The target is beta-mammal toxin Css4.

Target sequence: MNSLLMITACLALVGTVWAKEGYLVNSYTGCKFECFKLGDNDYCLRECRQQYGKGSGGYCYAFGCWCTHLYEQAVVWPLPNKTCNGK

Starting antibody Fv, with heavy chain (HC) and light chain (LC) each numbered sequentially: VH: QVQLVQSGAEVKKPGASVKVSCKASGYTSTDADINWVRQAPGQGLEWMGEIYVDSGYTYYDEKFQGRVTMTRDTSISTAYMELSRLRSDDTAVYYCARSEWVDGGAMKYWGQGTTVTVSS VL: DIQMTQSPSFLSASVGDRVTITCRASQSIRNFLAWYQQKPEKAPKRLIYKASTLDSGVPSRFSGSGSGTEFTLTISSLQPEDFATYYCQQNFGYPSTFGQGTKLEIK

Backbone model:
Amino acid sequence: MNSLLMITACLALVGTVWAKEGYLVNSYTGCKFECFKLGDNDYCLRECRQQYGKGSGGYCYAFGCWCTHLYEQAVVWPLPNKTCNGK
Amino acid sequence: QVQLVQSGAEVKKPGASVKVSCKASGYTSTDADINWVRQAPGQGLEWMGEIYVDSGYTYYDEKFQGRVTMTRDTSISTAYMELSRLRSDDTAVYYCARSEWVDGGAMKYWGQGTTVTVSS
Amino acid sequence: DIQMTQSPSFLSASVGDRVTITCRASQSIRNFLAWYQQKPEKAPKRLIYKASTLDSGVPSRFSGSGSGTEFTLTISSLQPEDFATYYCQQNFGYPSTFGQGTKLEIK
Repeated sequence: MNSLLMITACLALVGTVWAKEGYLVNSYTGCKFECFKLGDNDYCLRECRQQYGKGSGGYCYAFGCWCTHLYEQAVVWPLPNKTCNGK
Repeated sequence: QVQLVQSGAEVKKPGASVKVSCKASGYTSTDADINWVRQAPGQGLEWMGEIYVDSGYTYYDEKFQGRVTMTRDTSISTAYMELSRLRSDDTAVYYCARSEWVDGGAMKYWGQGTTVTVSS
Repeated sequence: DIQMTQSPSFLSASVGDRVTITCRASQSIRNFLAWYQQKPEKAPKRLIYKASTLDSGVPSRFSGSGSGTEFTLTISSLQPEDFATYYCQQNFGYPSTFGQGTKLEIK
């Protein structure tokens, strides 16, 4: 694993060792999308794909929808200027 | 390396159903979908929907909603597309195609196509 | 639905020519665009994915560019085996949609 990090340092040239991942965020509220069926979760998969594109993945991780295979500029939780309003 | 082999040509009457199979050989794992795409004679490609092979999650184009069912049997590495209440304008070649999530959902491996002819 | 508009629909060209095919999306699809080549009575073959990444085994004379709403496929020096129909496809929004195709014929 450390060799992968060293390769990334030498060849961050790839910059693509790993697709972006993160929690699906509601841009209006700043909150994560909640889920309860951990792991494979059709709701999370659908919601991740609706926001980030049909090539994205999604599953339930720690009761939030976690999206995978995201494009580089995808905005994920937390939002830089918005805190979840607790609703 | 991955190969998709579809079931043979079908001739159907209006109102019937057709079920096309798509058997994968080679590596058929994980972060991938099986897509179904059709092409009417002399026409372009039309995406019908997809199935996530691992969970069985499906998404259908709304124009086929209510008439199409996509399923899979992971034990034999086979996906199925069933189209019901067939009409003459459903005459087309039907393709299955595997898209891998790492490729942004683009379809890399294609079956040979299944010709479905709907005639009275 | 995200509409994909290809231009031109039909193109006649000679071996050795540089050919450019354009695909325009009705809204941003980021780089979620693929290019396919289809020869008569055959399944489509993927050439390019993520707008500009060339599939392995695809000749380097093929290249793709663009992001957002405007994309191009370029064949730098047309070869006899390149006469086919070309499709773009977006994989950002549901449903996934194809351009109407560009038929490339030899002059």

All structures and binding effects described here are computed, and none is measured.

## Round 1: HC Asp33

Lysine in place of HC Asp33, in CDR-H1, ranks far worse than the starting design, which remains the template. The aspartate forms a salt bridge with toxin Arg49, whereas the variant cannot be placed reliably on the toxin. The likely cause is that the mutation turns an attraction into a repulsion between positive charges.

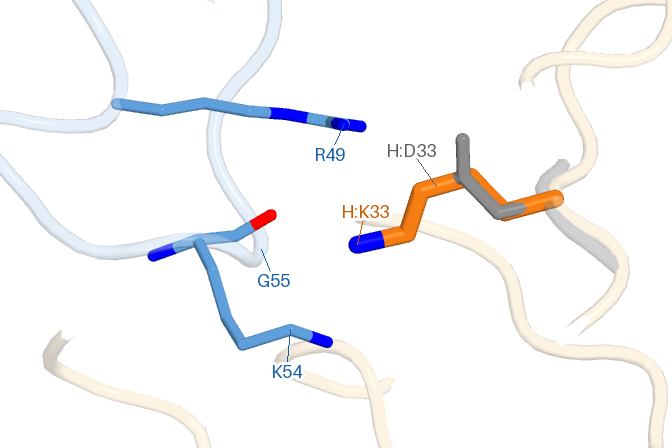
Lysine (orange) in place of HC Asp33 (gray), laid onto the template's pose, with toxin Arg49, Lys54 and Gly55 in blue. In every panel, a dashed line is a polar contact in that particular model; the text goes by what most predictions agree on, which may be fewer bonds.

## Round 2: LC Arg30

Tyrosine in place of LC Arg30, in CDR-L1, outperforms the template in silico. The arginine lies against toxin Tyr71 and hydrogen-bonds to it. Tyrosine keeps only the packing, while nearby LC Phe32 gains a contact with toxin Gly55. An aromatic neighbor may suit Tyr71 better than a flexible, charged one, even at the cost of a hydrogen bond. This variant becomes the template.

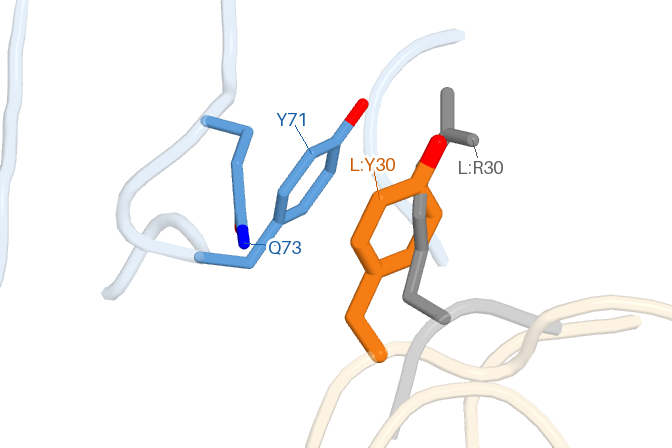
Tyrosine in place of LC Arg30, with toxin Tyr71 and Gln73.

## Round 3: HC Trp101

With tyrosine in place of HC Trp101, in CDR-H3, predicted affinity falls. Tryptophan touches toxin Leu45, Gly57 and His69; tyrosine keeps the last two but trades Leu45 for Ser56. HC Tyr57 also loses contact with toxin Asp42 and Leu45. The smaller ring seems to fill this site less well, and tryptophan stays.

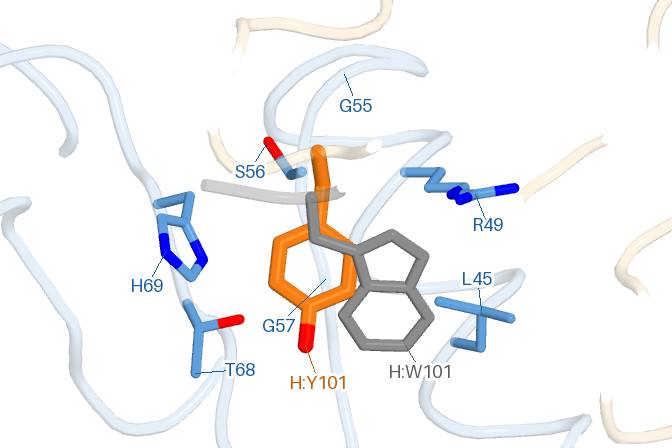
Tyrosine in place of HC Trp101, with toxin Leu45, Ser56, Gly57 and His69.

## Round 4: LC Asn91

The calculation favors leucine in place of LC Asn91, in CDR-L3. In the template, the asparagine hydrogen-bonds to toxin Lys54, and its backbone bonds to that of toxin Gly55. Leucine instead rests against Lys54 and pairs with its backbone. Lys54 also gains hydrogen bonds with HC Asn35, HC Ser99 and the backbone of HC Gly105. Plausibly, leucine covers the hydrocarbon stem of the lysine and frees its charged tip for the heavy chain. The mutation is carried forward.

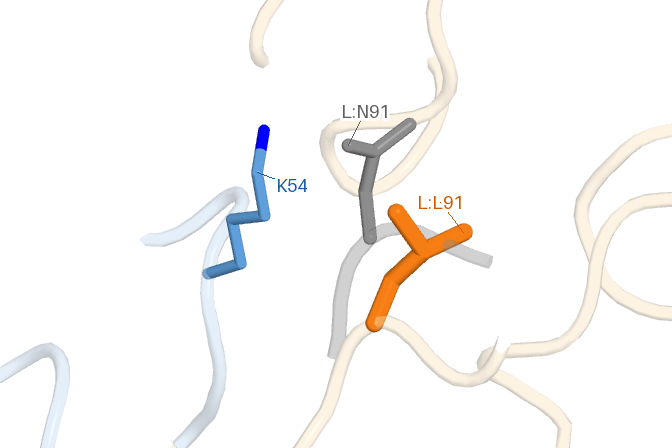
Leucine in place of LC Asn91, with toxin Lys54.

## Round 5: LC Ser96

Asparagine in place of LC Ser96, also in CDR-L3, has a strongly negative predicted effect. Serine only grazes toxin Lys54, and asparagine hydrogen-bonds to it. However, Lys54 loses its contact with HC Trp47 and its bond to HC Ser99, while HC Trp101 parts from toxin Gly57. The larger side chain probably disturbs an arrangement worth more than the new bond. The template keeps serine.

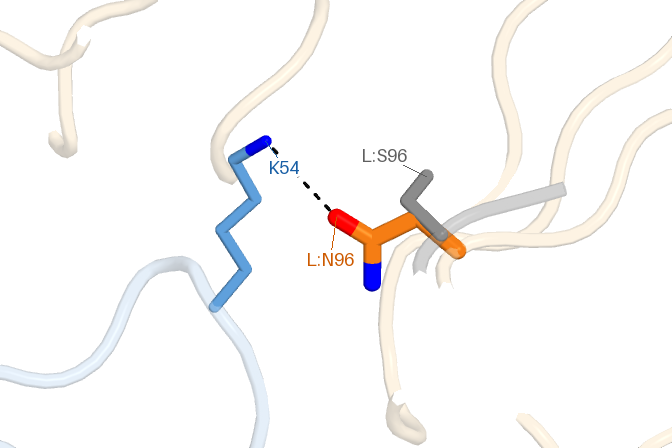
Asparagine in place of LC Ser96, with toxin Lys54.

## Round 6: HC Trp101

Tyrosine in place of HC Trp101, now on the template carrying LC Leu91, again underperforms in silico. Here tryptophan contacts toxin Gly57 and His69, whereas tyrosine contacts Gly55 and His69. Toxin Lys54 regains a backbone hydrogen bond with LC Phe92 but loses its bond to HC Gly105. The altered light chain does not change the preference for tryptophan, which is retained.

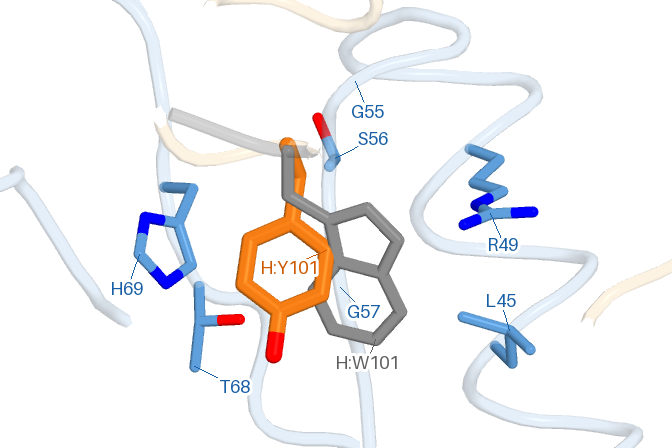
Tyrosine in place of HC Trp101, with toxin Gly55, Gly57 and His69.

## Round 7: HC Trp101

Phenylalanine in place of HC Trp101 ranks worse and is set aside. It preserves the contacts with toxin Gly57 and His69 and adds Arg49, Gly55 and Ser56, so the contacts alone do not explain the result. Since the smaller ring is disfavored with or without a hydroxyl, the size or shape of tryptophan's indole may be what matters.

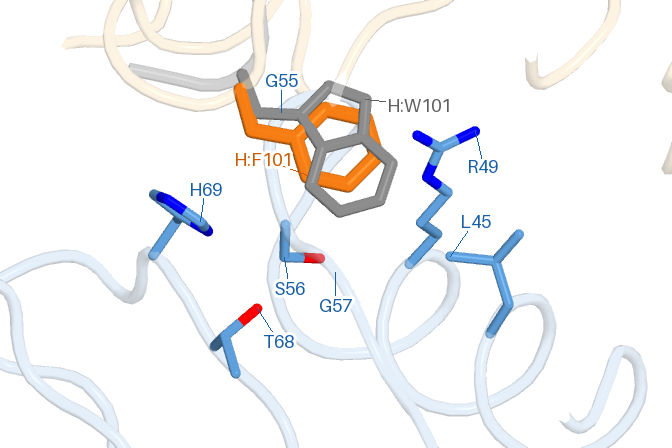
Phenylalanine in place of HC Trp101, with toxin Arg49, Gly55, Ser56, Gly57 and His69.

## Round 8: LC Phe32

With leucine in place of LC Phe32, in CDR-L1, predicted affinity rises. Phenylalanine meets toxin Gly53 and Tyr71; leucine meets only Tyr71, and LC Phe92 loses touch with Gly53 as well. No new contact accounts for the gain, though a smaller nonpolar side chain may fit more easily beside Tyr71. The leucine joins the template.

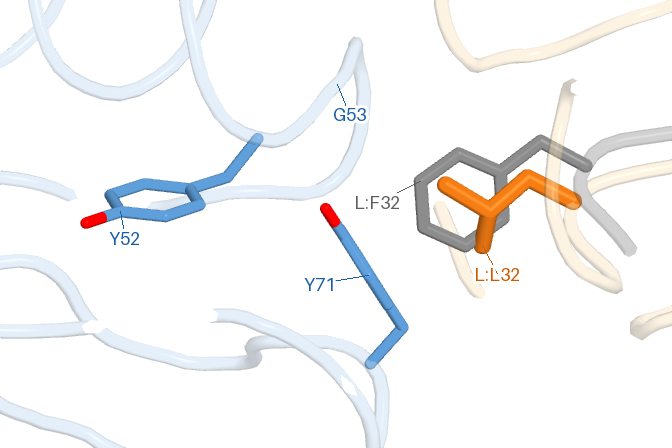
Leucine in place of LC Phe32, with toxin Tyr52, Gly53 and Tyr71.

## Round 9: HC Glu50

Lysine in place of HC Glu50, in CDR-H2, is heavily disfavored by the calculation. Glutamate forms salt bridges with both toxin Arg49 and Lys54, and the variant yields no trustworthy model of the complex. As in round 1, a positive charge presumably repels the basic residues that the acid attracts. Glutamate stays.

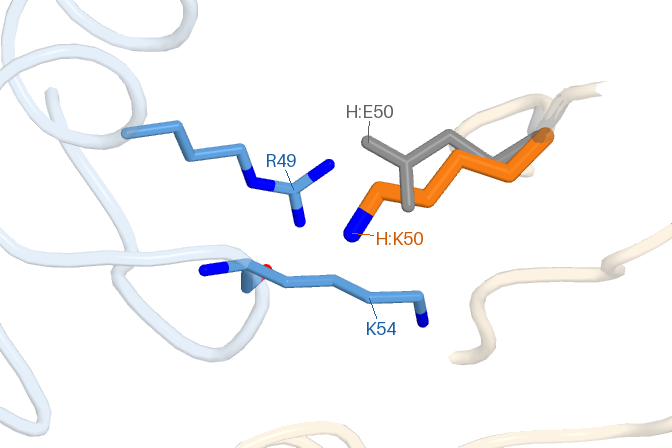
Lysine in place of HC Glu50, laid onto the template's pose, with toxin Arg49 and Lys54.

## Round 10: HC Gly105

For asparagine in place of HC Gly105, in CDR-H3, the predicted effect is negative. Glycine bonds to toxin Lys54 through its own backbone. Asparagine bonds to the lysine's backbone and presses against toxin Lys54 and Gly55, but Lys54 loses HC Trp47 and HC Ser99, and Gly55 loses HC Trp101. The resemblance to round 5 suggests that added bulk here unsettles the lysine's pocket. Glycine is kept.

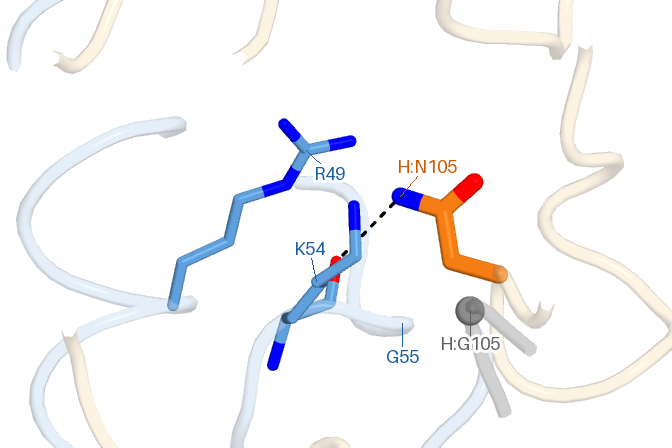
Asparagine in place of HC Gly105, with toxin Arg49, Lys54 and Gly55.

## Round 11: HC Val102

Serine in place of HC Val102, in CDR-H3, leaves predicted affinity about the same. Valine sits against toxin His69, which serine scarcely reaches, and HC Trp101 loses its contact with toxin Arg49. Neither contact appears to contribute much, and the template is unchanged.

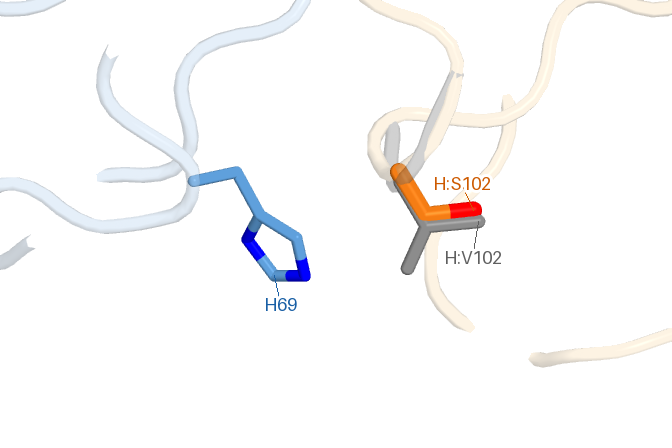
Serine in place of HC Val102, with toxin His69.

## Round 12: LC Phe92

Histidine in place of LC Phe92, in CDR-L3, ranks roughly level with the template. Phenylalanine lies against toxin Tyr52 and Tyr71. Histidine gives up Tyr52 but adds a hydrogen bond to its contact with Tyr71, while HC Val102 separates from toxin His69. Gains and losses may cancel, and the mutation is not adopted.

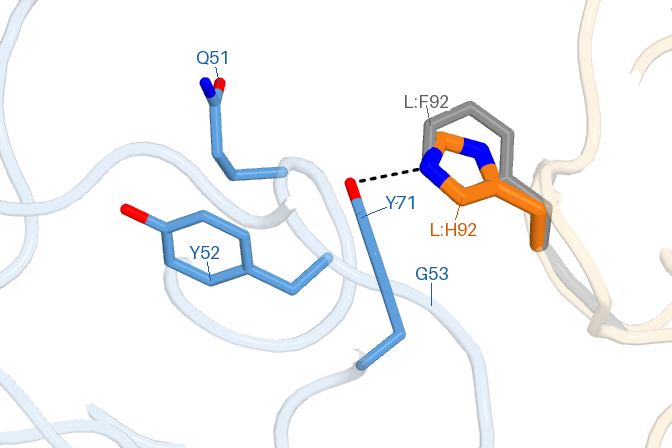
Histidine in place of LC Phe92, with toxin Tyr52 and Tyr71.

## Round 13: LC Phe92

With leucine in place of LC Phe92, the predicted effect is close to neutral. Leucine keeps the contact with toxin Tyr52 and drops toxin Tyr71, the reverse of histidine. Together, these rounds suggest that neither contact from this position is essential by itself. Phenylalanine remains in the template.

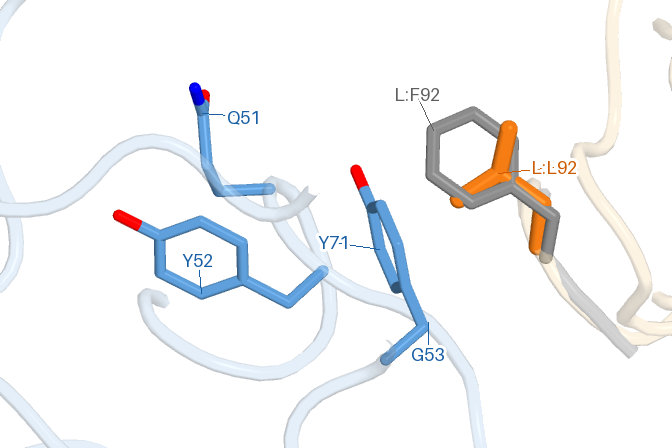
Leucine in place of LC Phe92, with toxin Tyr52 and Tyr71.

## Round 14: LC Tyr94

Aspartate in place of LC Tyr94, in CDR-L3, makes predicted affinity fall sharply. Tyrosine lies along toxin Arg49 and Lys54. Aspartate forms a salt bridge with Arg49, which also gains a hydrogen bond with HC Tyr52. Yet the ring's packing disappears, as do the bonds from HC Ser55 to toxin Asp42 and from HC Ser99 to Lys54, and the contact of HC Trp101 with toxin Leu45. An opposite charge apparently cannot replace an aromatic wall beside these long basic side chains. Tyrosine stays.

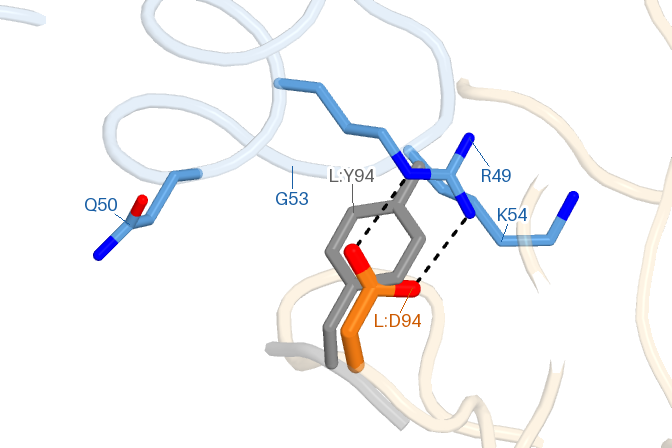
Aspartate in place of LC Tyr94, with toxin Arg49 and Lys54.

## Round 15: HC Tyr52

Aspartate in place of HC Tyr52, in CDR-H2, underperforms in silico. Both residues touch toxin Leu45, but a small, charged group is probably a poorer partner for leucine than a ring is. Although HC Glu50 gains packing with toxin Lys54, HC Asp54 comes near the like charge of toxin Asp40. HC Ser55 also loses its bond to toxin Asp42, and HC Val102 its contact with toxin His69. The mutation is dropped.

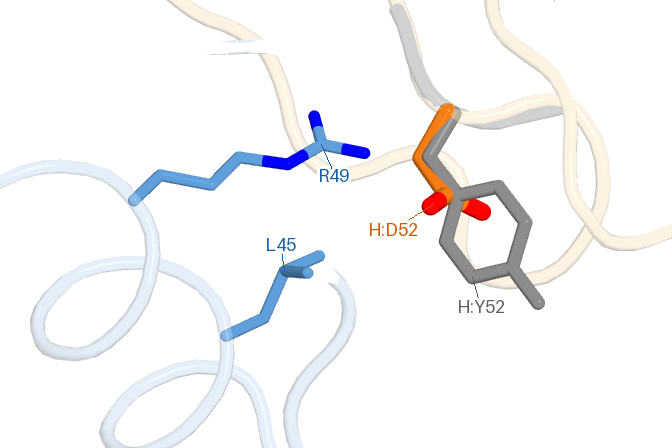
Aspartate in place of HC Tyr52, with toxin Leu45 and Arg49.

## Round 16: HC Tyr57

Phenylalanine in place of HC Tyr57, in CDR-H2, is neither clearly favored nor disfavored by the calculation. Either ring covers Asp42, Leu45 and Arg46 on the toxin helix, so the hydroxyl seems dispensable. HC Tyr59 gains packing and a hydrogen bond with toxin Gln50, without evident net benefit. The template stands.

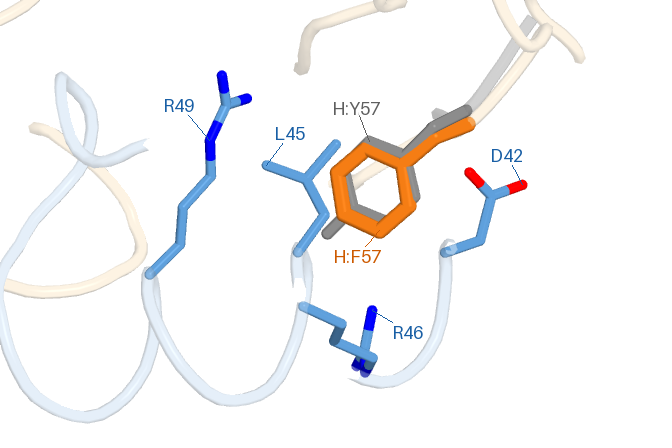
Phenylalanine in place of HC Tyr57, with toxin Asp42, Leu45 and Arg46.

## The resulting design

The best design of the series carries tyrosine in place of LC Arg30, leucine in place of LC Phe32 and leucine in place of LC Asn91. It ranks far better than the start, and its interface is predicted with confidence.

Final sequence: VH: QVQLVQSGAEVKKPGASVKVSCKASGYTSTDADINWVRQAPGQGLEWMGEIYVDSGYTYYDEKFQGRVTMTRDTSISTAYMELSRLRSDDTAVYYCARSEWVDGGAMKYWGQGTTVTVSS VL: DIQMTQSPSFLSASVGDRVTITCRASQSIYNLLAWYQQKPEKAPKRLIYKASTLDSGVPSRFSGSGSGTEFTLTISSLQPEDFATYYCQQLFGYPSTFGQGTKLEIK

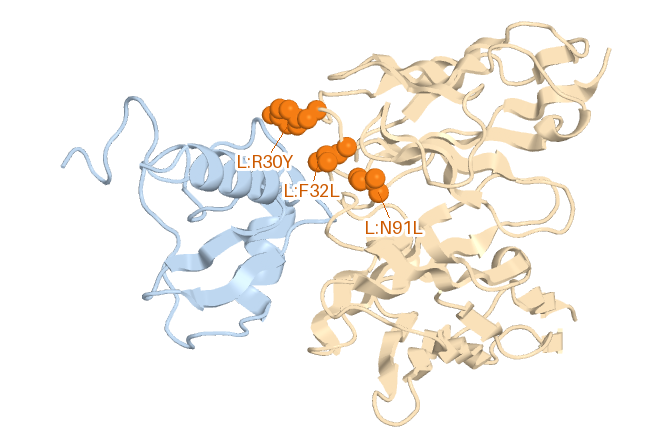
The whole final complex, with the toxin in pale blue, the antibody in pale orange and the side chains that differ from the start as orange spheres.

## What the predictions favor

The predictions favor a binder organized around toxin Arg49 and Lys54. Acidic side chains at HC 33 and HC 50 supply the salt bridges, and tyrosine at LC 94 flanks both basic residues. Lys54 is best accommodated with LC Leu91 and framework HC Trp47 alongside it, hydrogen bonds to HC Asn35, HC Ser99 and the HC Gly105 backbone, and a small residue at LC 96.

Around this center, the calculation prefers tryptophan at HC 101 and tyrosine at HC 52 near toxin Leu45, and accepts either tyrosine or phenylalanine at HC 57. Beside toxin Tyr71, it favors tyrosine at LC 30 and leucine at LC 32. HC 102 and LC 92 tolerate the replacements tried.

The changes to avoid, according to the predictions, are lysine at HC 33 or HC 50, aspartate at LC 94 or HC 52, a smaller ring at HC 101, and the added bulk of asparagine at LC 96 or HC 105. In this series, a new hydrogen bond or salt bridge does not make up for disrupting the packing around toxin Lys54.